Mutating an antibody against nitrogen regulatory protein P-II

The target is nitrogen regulatory protein P-II from Planctomycetota.

Target sequence: MKQVVAIIKPYLAEKVLDGLKRAPLEAIHVREVKGYGRQKSYLDQYGENEYSMAFLPKVEIVLWVDDLRVDEIVRKIVEVARTGRMGDGKIFVTSVDSFATIMEMGEQES

Starting antibody Fv, numbered sequentially along each chain: VH: EVQLVQSGAEVKKPGSSVKVSCKASGYDDFYYTIHWVRQAPGQGLEWIGYIATFSGTAKYAQKFQGRVTLTSDKSTSTAYMELSSLRSEDTAVYYCARNLDFSPAFGVWGQGTTVTVSS VL: DIQMTQSPSSLSASVGDRVTITCRASEHLSDELSWYQQKPGKVPKLLIYNIDELEEGVPSRFSGSGSGTDFTLTISSLQPEDVATYYCQHYYNSLLTFGQGTRLEIK

Modelled complex:
């Protein structure tokens, strides 16, 4: 089991999610976030009202998928989210040490 | 059109190693999973494992764990299977295959590579 | 490890017959079951994936069904070109397993 976190430009989110609609995912979560990348040094110099202007809107997609399918999922996201311009975002892939479906945890028989 | 082209036939002695290549064409780049399957003469299909080319993750069937190594080269769009400590029962046709989008079913197969292990 | 057992191991039938090949899993599994056809001297060809979905270009006389541990490939009206060995394949938890194959011949 792998976790994939994709942080992408908001206007591409619907198309990215459409490309994943048939994906056999364990779960998927989407949220709107604000962040900044390598320009974070300017953040320390901003006043209170200017602080929120330093952050850019992004969409964070968090999903969980079998190891076999990780590279396909990454490819589907990149095909849509890569424009070649600054701010295209990042993908993080991490291993899940343990997971369980909460309803099934009361059904021990092995 | 997506195609998988494998390296040519090999004749090997027991105890040696073989490395079979599988070159992908018609793919964009690196973000595919390549499976390996073998078939001994007159026998069934046997799954060996896969290599995921972005993460570099490989998985192996229990039978092959410790003797097989799956790798890939992004710059050439080529996957490799190396099988060591060869025995006569490793004589088979070795296939590479690519699964369908969002399914583990193998929609595209290489032409096969015959490996003969003889004393 | 999950074992896949096909039945029968070999089969002879006449042109026009309805042919049924069964694949049984050792454990209750996902819907990730596929069927392949391999004609003599040829590479395997995908027929059916996800239990009952027909691959593009596969004749409609082929169908798949099943659930749990029991899965079936059906040929509604056998044709001479259907002489082949048929394999099921199951995926579970990043592992794949083929059945041992069913050899189909024409009487």
């Amino acid at each position: 089991m792998k976790q994939v976190v994709a942080i992408i430009k908001p206007y591409l989110a619907e198309k990215v999610l459409d490309g994943l609609k048939r994906a056999p995912l364990e779960a998927i979560h989407v949220r709107e976030v604000k962040g900044y990348g390598r320009q974070k040094s300017y953040l320390d110099q901003y006043g209170e009202n200017e602080y929120s202007m330093a952050f850019l809107p992004k969409v964070e997609i968090v999903l969980w998928v079998d190891d076999l399918r990780v590279d396909e999922i990454v490819r589907k996201i990149v095909e849509v989210a890569r424009t070649g311009r600054m701010g295209d975002g990042k993908i993080f892939v991490t291993s899940v040490d343990s997971f369980a479906t909460i309803m099934e945890m009361g059904e021990q028989e092995s | 059109e997506v195609q998988l082209v494998q390296s040519g036939a090999e004749v090997k002695k027991p105890g040696s190693s073989v490395k079979v290549s599988c070159k992908a064409s018609g793919y964009d780049d690196f973000y595919y999973t390549i499976h390996w399957v073998r078939q001994a003469p007159g026998q069934g299909l046997e799954w060996i494992g896969y290599i995921a080319t972005f993460s570099g993750t490989a998985k192996y069937a229990q039978k092959f764990q410790g003797r097989v190594t799956l790798t890939s080269d992004k710059s050439t769009s080529t996957a490799y299977m190396e099988l060591s400590s060869l025995r006569s029962e490793d004589t088979a046709v070795y296939y590479c295959a690519r699964n369908l989008d969002f399914s583990p079913a193998f929609g595209v197969w290489g032409q096969g590579t015959t490996v003969t292990v003889s004393s | 490890d999950i074992q896949m057992t096909q039945s029968p191991s070999s089969l002879s039938a006449s042109v026009g017959d309805r042919v049924t090949i069964t694949c049984r899993a050792s454990e209750h599994l996902s819907d990730e079951l596929s069927w392949y056809q391999q004609k003599p001297g040829k590479v395997p060809k995908l027929l059916i994936y996800n239990i009952d979905e027909l691959e593009e270009g596969v004749p409609s006389r082929f169908s798949g069904s099943g659930s749990g541990t029991d899965f079936t490939l059906t040929i509604s009206s056998l044709q001479p070109e259907d002489v082949a060995t048929y394999y099921c394949q199951h995926y579970y938890n990043s592992l794949l397993t083929f059945g041992q194959g069913t050899r189909l011949e024409i009487k």

Every structure here is computed, and every effect on binding is a call made from a prediction model's assessment of the interface, not a measurement.

The first step, heavy S55K + heavy D101Y, is strongly disfavored by the calculation. In the starting design, heavy Ser55 hydrogen-bonds to target Asp71, and heavy Asp101 forms salt bridges with target Arg75 and Lys76. The variant has no reliable pose, perhaps partly because tyrosine cannot replace that charge. The start remains the incumbent, the best design so far.

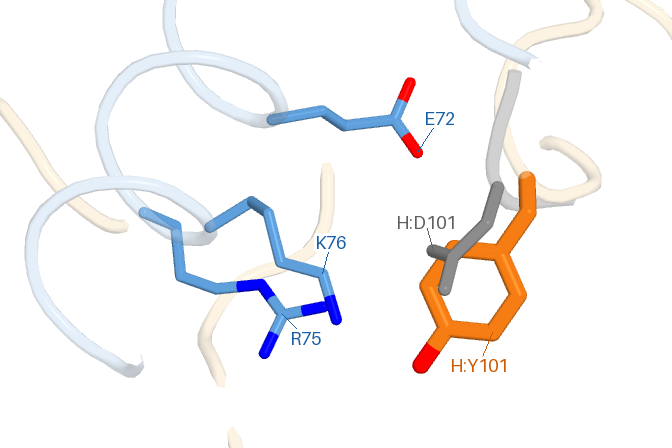
Heavy D101Y by target Glu72, Arg75 and Lys76, with the old side chain gray, the new one orange and target residues blue. Throughout, dashed lines are the polar contacts of just the one model drawn; some don't hold up in repeat predictions, and the text doesn't count them.

With heavy D101E + light S94D, predicted affinity is higher, and both mutations are kept. Heavy Glu101 retains only the bridge to target Lys76 but no longer crowds the like-charged Glu72. Light Asp94 hydrogen-bonds to the backbone of target Asp67 and Leu68, where serine hardly reached. A carboxylate suits the exposed amides at a helix's start, which may outweigh the acids nearby.

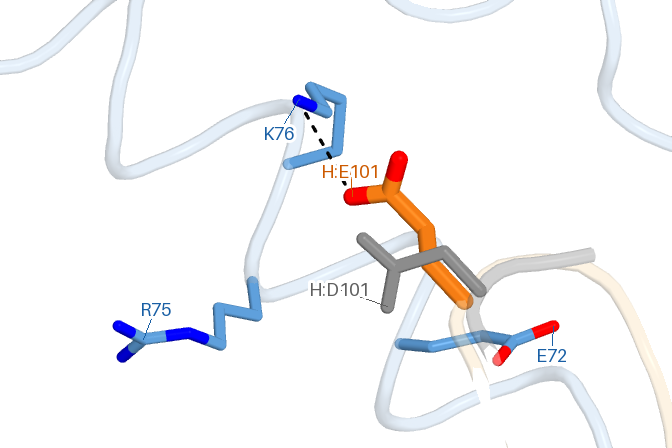
Heavy D101E with target Glu72, Arg75 and Lys76.

Heavy Y50D + heavy F102Y is much less likely to bind, by the model, and is dropped. Heavy Tyr50 lay against target Leu68 and bonded to its backbone, while heavy Phe102 nestled among target Arg22, Ala23, Pro24, Glu72 and Ile73. No dependable pose emerges. Either an acid near target Asp67 or a hydroxyl in that partly nonpolar hollow could be responsible.

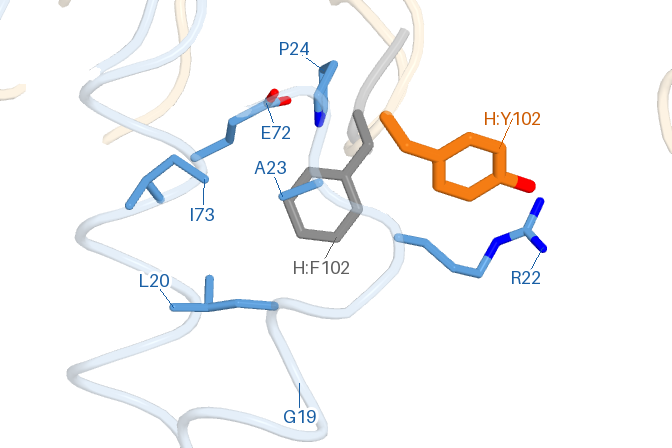
Heavy F102Y laid onto the earlier design's pose, near target Arg22, Ala23, Pro24, Glu72 and Ile73.

Heavy F30T + heavy E101D leaves predicted affinity about level, so the incumbent stays. Heavy position 30 has no steady contact either way. Heavy Asp101 regains the bridge to target Arg75 along with the unfavorable closeness to Glu72, so either acid seems to serve.

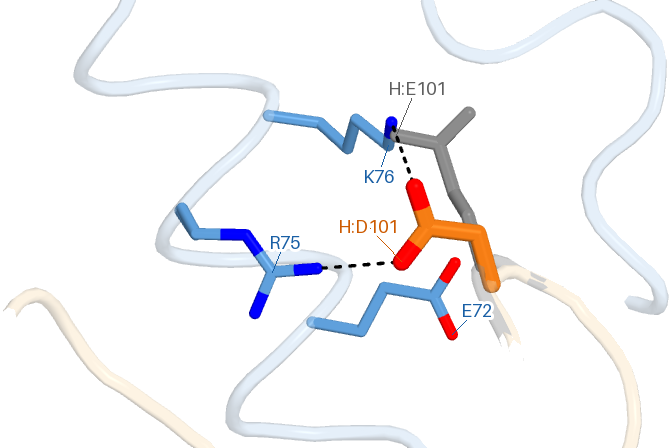
Heavy E101D beside target Glu72, Arg75 and Lys76.

The calculation favors heavy A52T + heavy P104G, which becomes the incumbent. Heavy Thr52 rests against target Leu68 and Asp71, plausibly filling space that alanine left open. Heavy Gly104, like the proline, only grazes the target, though it may loosen its loop. Their contributions cannot be separated.

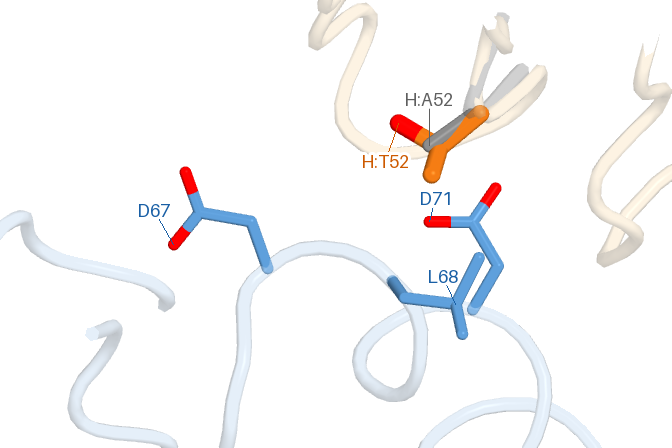
Heavy A52T with target Asp67, Leu68 and Asp71.

Heavy Y32H + heavy S103D makes no real difference to the prediction and is not kept. Old and new side chains alike sit at the fringe, heavy position 32 near target Asp71 and heavy position 103 near target Arg69 and Glu72. The added acid finds no salt bridge.

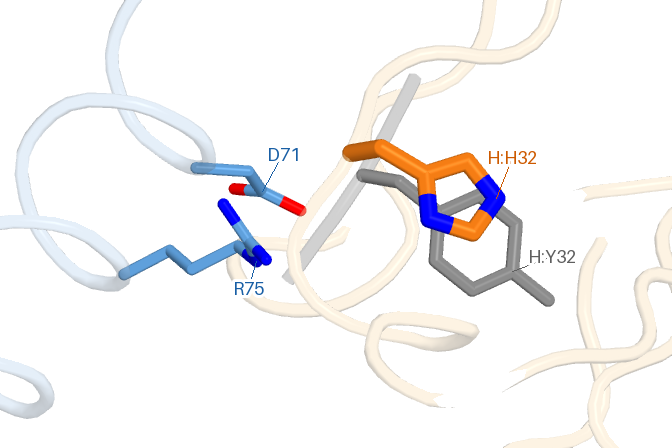
Heavy Y32H near target Asp71 and Arg75.

For heavy Y32R + heavy T57S, the calculation is indifferent, and the incumbent holds. Heavy Ser57 adds a hydrogen bond to target Asp67, which threonine merely touched. Heavy Arg32 presses against target Arg75, a like charge, and heavy Tyr31 loses contacts. Gains and losses may cancel.

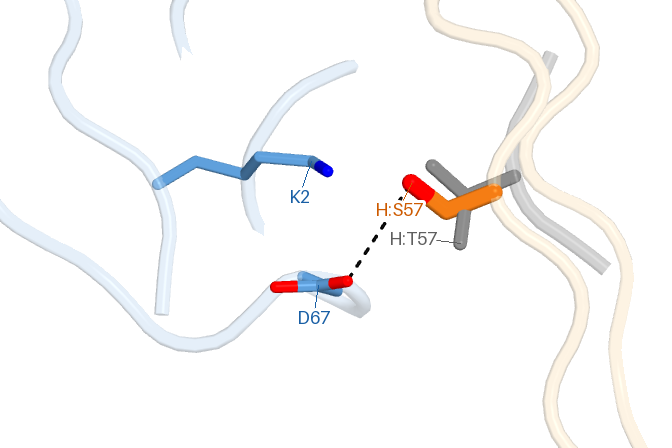
Heavy T57S with target Lys2 and Asp67.

Heavy T33A + heavy S103T + light I51V is more likely to bind, by the model, and all three carry forward. Heavy Ala33 gives up threonine's hydrogen bond to target Leu68, heavy Thr103 stays peripheral, and light Val51 has no steady contact, so the mutated residues' contacts do not explain the gain. It may be indirect: heavy Glu101 now bridges to target Arg75, and the heavy Phe102 backbone bonds to target Arg69.

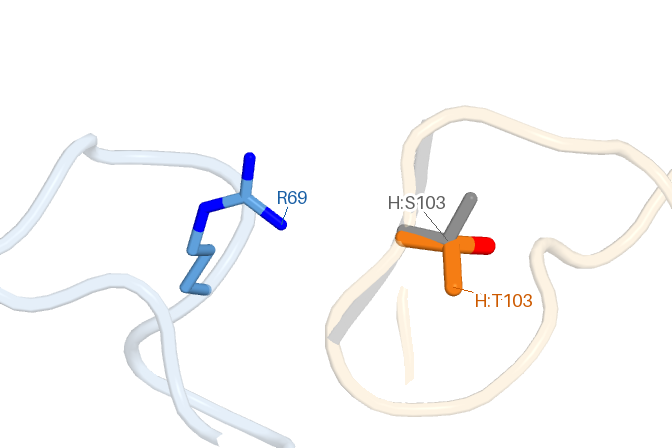
Heavy S103T next to target Arg69.

Predicted affinity is far lower with heavy F102I + light D94N, and the pair is discarded. Heavy Ile102 keeps the backbone hydrogen bonds and touches target Lys76, but loses the ring's contacts with Arg22 and Ile73. Light Asn94 still bonds to the backbone of target Leu68 but not Asp67, so removing the charge may cost more than the repulsion it relieves.

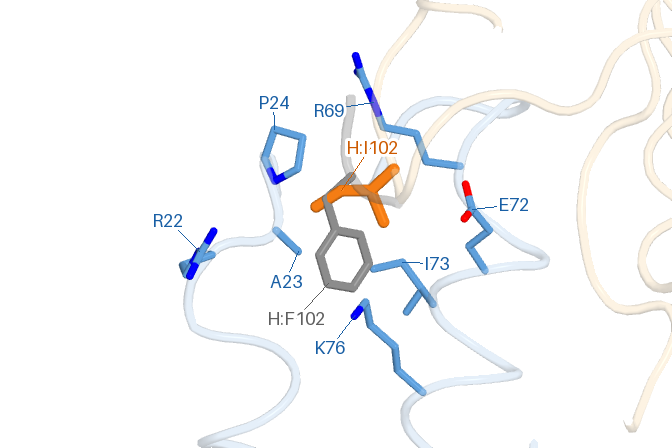
Heavy F102I among target Arg22, Ala23, Pro24, Glu72, Ile73 and Lys76.

Heavy H35V + heavy S55Q is disfavored by the calculation and set aside. Heavy Val35 no longer reaches target Leu68 as histidine did. Heavy Gln55 extends to target Val93 but forfeits serine's side-chain hydrogen bond to Asp71 and its contact with Val70. Either loss could matter.

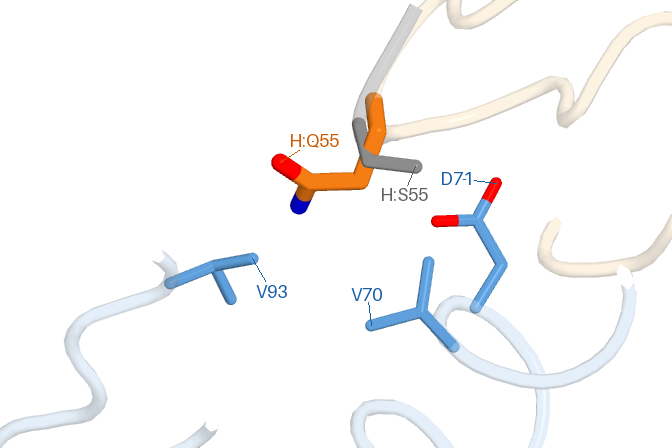
Heavy S55Q with target Val70, Asp71 and Val93.

The model rates heavy Y31D + heavy T52Y + heavy F54M much less likely to bind, and the incumbent stands. Heavy Tyr31 and Phe54 both covered target Asp71 and Val74, with heavy Thr52 against target Leu68 and Asp71. The variant cannot be placed with confidence. Losing two rings, adding bulk and putting an acid near target Asp71 are all possible causes.

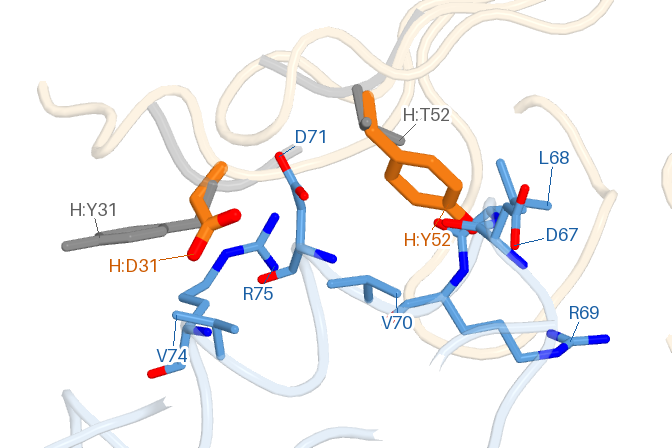
Heavy Y31D and heavy T52Y laid onto the earlier design's pose, by target Leu68, Asp71, Val74 and Arg75.

Heavy D29Y + heavy K59R raises predicted affinity and takes over as incumbent. Heavy Arg59 preserves lysine's salt bridge to target Asp67. Heavy Tyr29 surrenders aspartate's bridge to target Arg75, but heavy Tyr32 now hydrogen-bonds to that arginine and touches target Glu72, and heavy Arg98 no longer sits close to Arg75. This rearrangement may account for the gain.

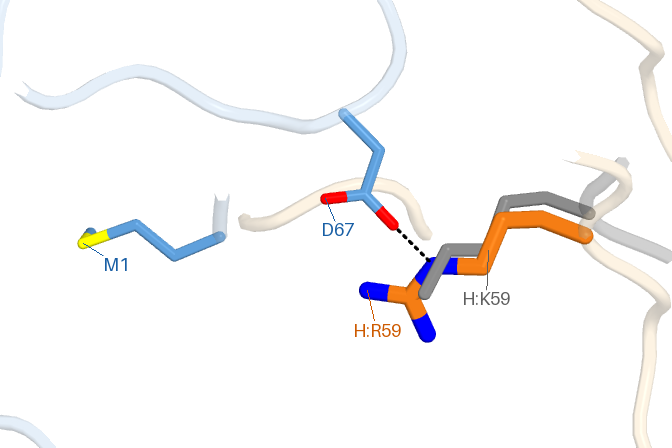
Heavy K59R with target Met1 and Asp67.

Heavy Y31Q + heavy Y50K is heavily disfavored by the calculation and goes no further. Heavy Tyr31 spanned target Asp71, Val74 and Arg75, and heavy Tyr50 covered target Asp67 and Leu68. No trustworthy pose remains, suggesting that flexible polar side chains are poor substitutes for at least one of these rings.

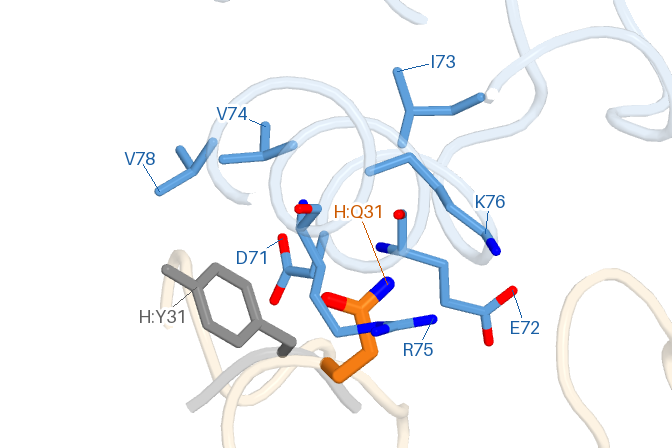
Heavy Y31Q laid onto the earlier design's pose, near target Asp71, Glu72, Val74 and Arg75.

With heavy T52S + light D94Y, predicted affinity falls sharply, so neither is kept. Serine lacks the methyl group of heavy Thr52, which touched target Leu68, and tyrosine is unlikely to mimic the bonds from light Asp94 to the backbone of target Asp67 and Leu68. With no convincing pose, both explanations are tentative.

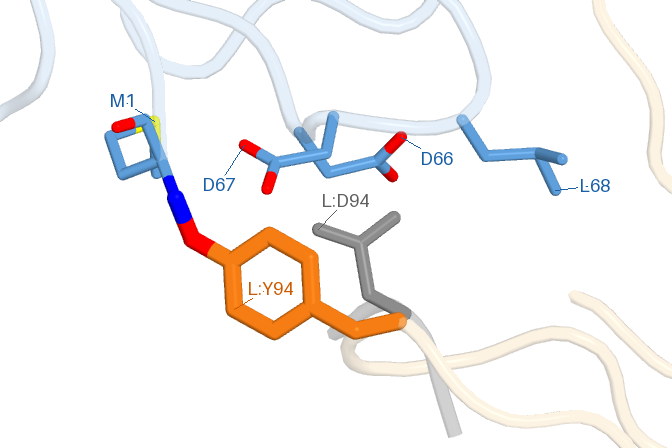
Light D94Y near target Met1, Asp66, Asp67 and Leu68.

Heavy F30V + heavy Y32Q + light N93S is less likely to bind, by the model, and is rejected. Heavy position 30 and light position 93 stay marginal, while heavy Gln32 loses tyrosine's contact with target Glu72 and its hydrogen bond to Arg75. Heavy position 32 tolerated substitution earlier, so it may matter only now that the tyrosine is engaged.

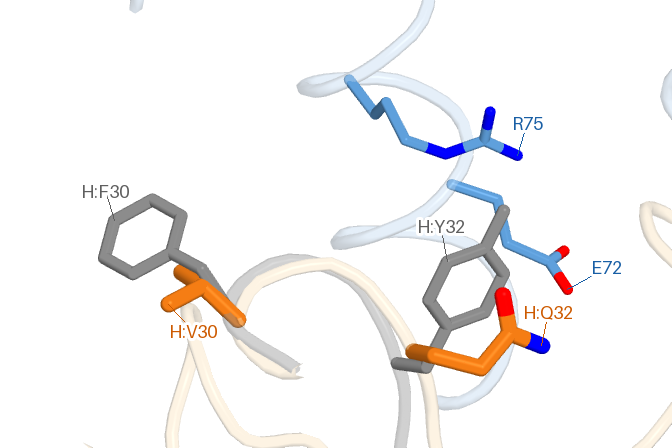
Heavy Y32Q and heavy F30V with target Glu72 and Arg75.

The calculation disfavors heavy Y31Q + heavy S55R, leaving the incumbent in place. Heavy Gln31 keeps its backbone bond to target Glu72 and still touches Arg75, but uncovers Asp71 and Val74. Heavy Arg55 loses serine's side-chain bond to target Asp71 and approaches the like-charged Lys2. Since Y31Q holds a pose here, Y50K probably contributed to the earlier, larger drop.

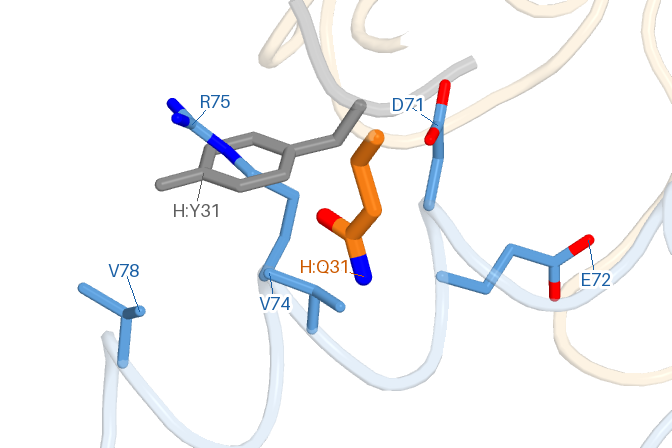
Heavy Y31Q with target Asp71, Glu72, Val74 and Arg75.

Heavy T52L + heavy F54L + light N93D gives much lower predicted affinity and is abandoned. Heavy Thr52 touched target Leu68, heavy Phe54 lay on target Asp71 and Val74, and light Asn93 brushed target Asp66. The model settles on no pose. The leucines may fit badly, or the new acid may repel Asp66.

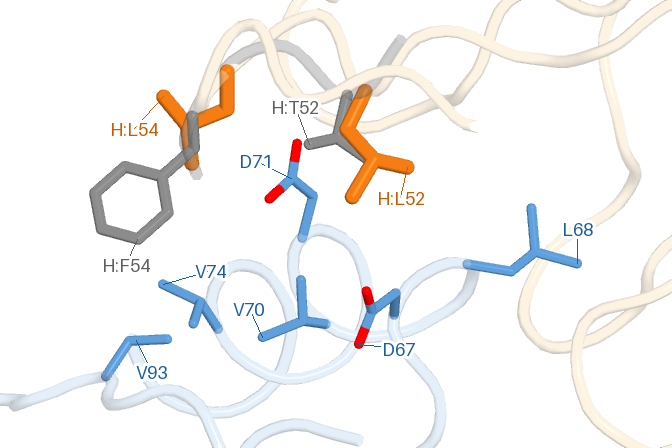
Heavy F54L and heavy T52L near target Leu68, Asp71 and Val74.

Heavy T57I + heavy F102I is strongly disfavored by the calculation and is not adopted. Heavy Ile57 keeps threonine's contact with target Asp67 and adds Lys2, but heavy Ile102 loses target Pro24 and Ile73. Both F102I variants lose Ile73 and fare badly, which points to the ring, although neither isolates it.

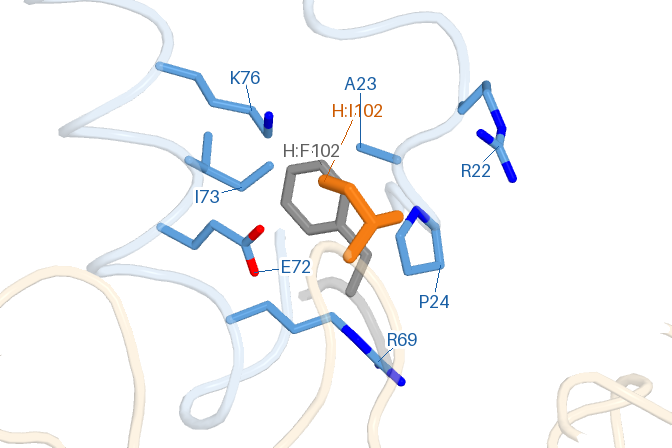
Heavy F102I among target Arg22, Ala23, Pro24, Glu72, Ile73 and Lys76.

The best design overall is the incumbent, carrying heavy D29Y + T33A + A52T + K59R + D101E + S103T + P104G and light I51V + S94D. Its modelled interface is confident, and its predicted affinity is far higher than the start's.

Final sequence: VH: EVQLVQSGAEVKKPGSSVKVSCKASGYDYFYYAIHWVRQAPGQGLEWIGYITTFSGTARYAQKFQGRVTLTSDKSTSTAYMELSSLRSEDTAVYYCARNLEFTGAFGVWGQGTTVTVSS VL: DIQMTQSPSSLSASVGDRVTITCRASEHLSDELSWYQQKPGKVPKLLIYNVDELEEGVPSRFSGSGSGTDFTLTISSLQPEDVATYYCQHYYNDLLTFGQGTRLEIK

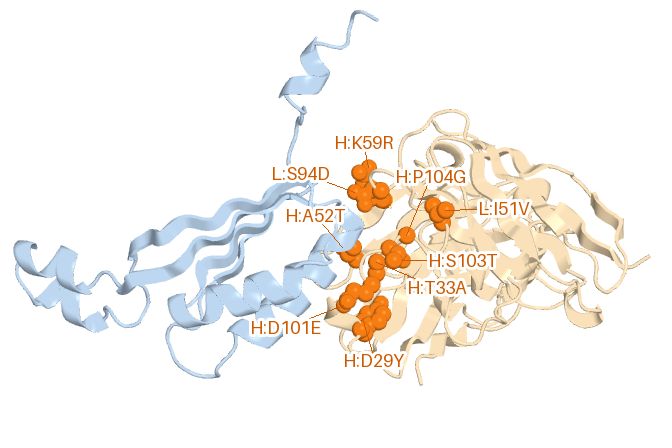
The final complex, with the target pale blue, the binder pale orange and side chains that differ from the start as orange spheres.

The predictions favor a binder that lies along the target helix from Asp67 to Lys76, though every step combined mutations, so individual preferences are inferred. At the helix's start, they favor light Asp94 bonding to the target backbone, heavy Tyr50, His35 and Thr52 around target Leu68, and a base at heavy position 59 for target Asp67. Light Glu32 and Tyr91, never varied, engage target Arg69 and Asp66 respectively.

Farther along, the predictions favor a small hydroxyl at heavy position 55 for target Asp71, and rings at heavy positions 31, 32 and 54 over the stretch from target Asp71 to Arg75. They also favor either acid at heavy position 101 for target Arg75 and Lys76, and heavy Phe102 between the helix and the target loop at Ala23 and Pro24.

By the same calculations, the changes to avoid are replacing those engaged rings, even heavy Phe102 with tyrosine, lengthening heavy Ser55, swapping heavy Thr52 for serine or something bulky, and removing the acid at light position 94 or heavy position 101.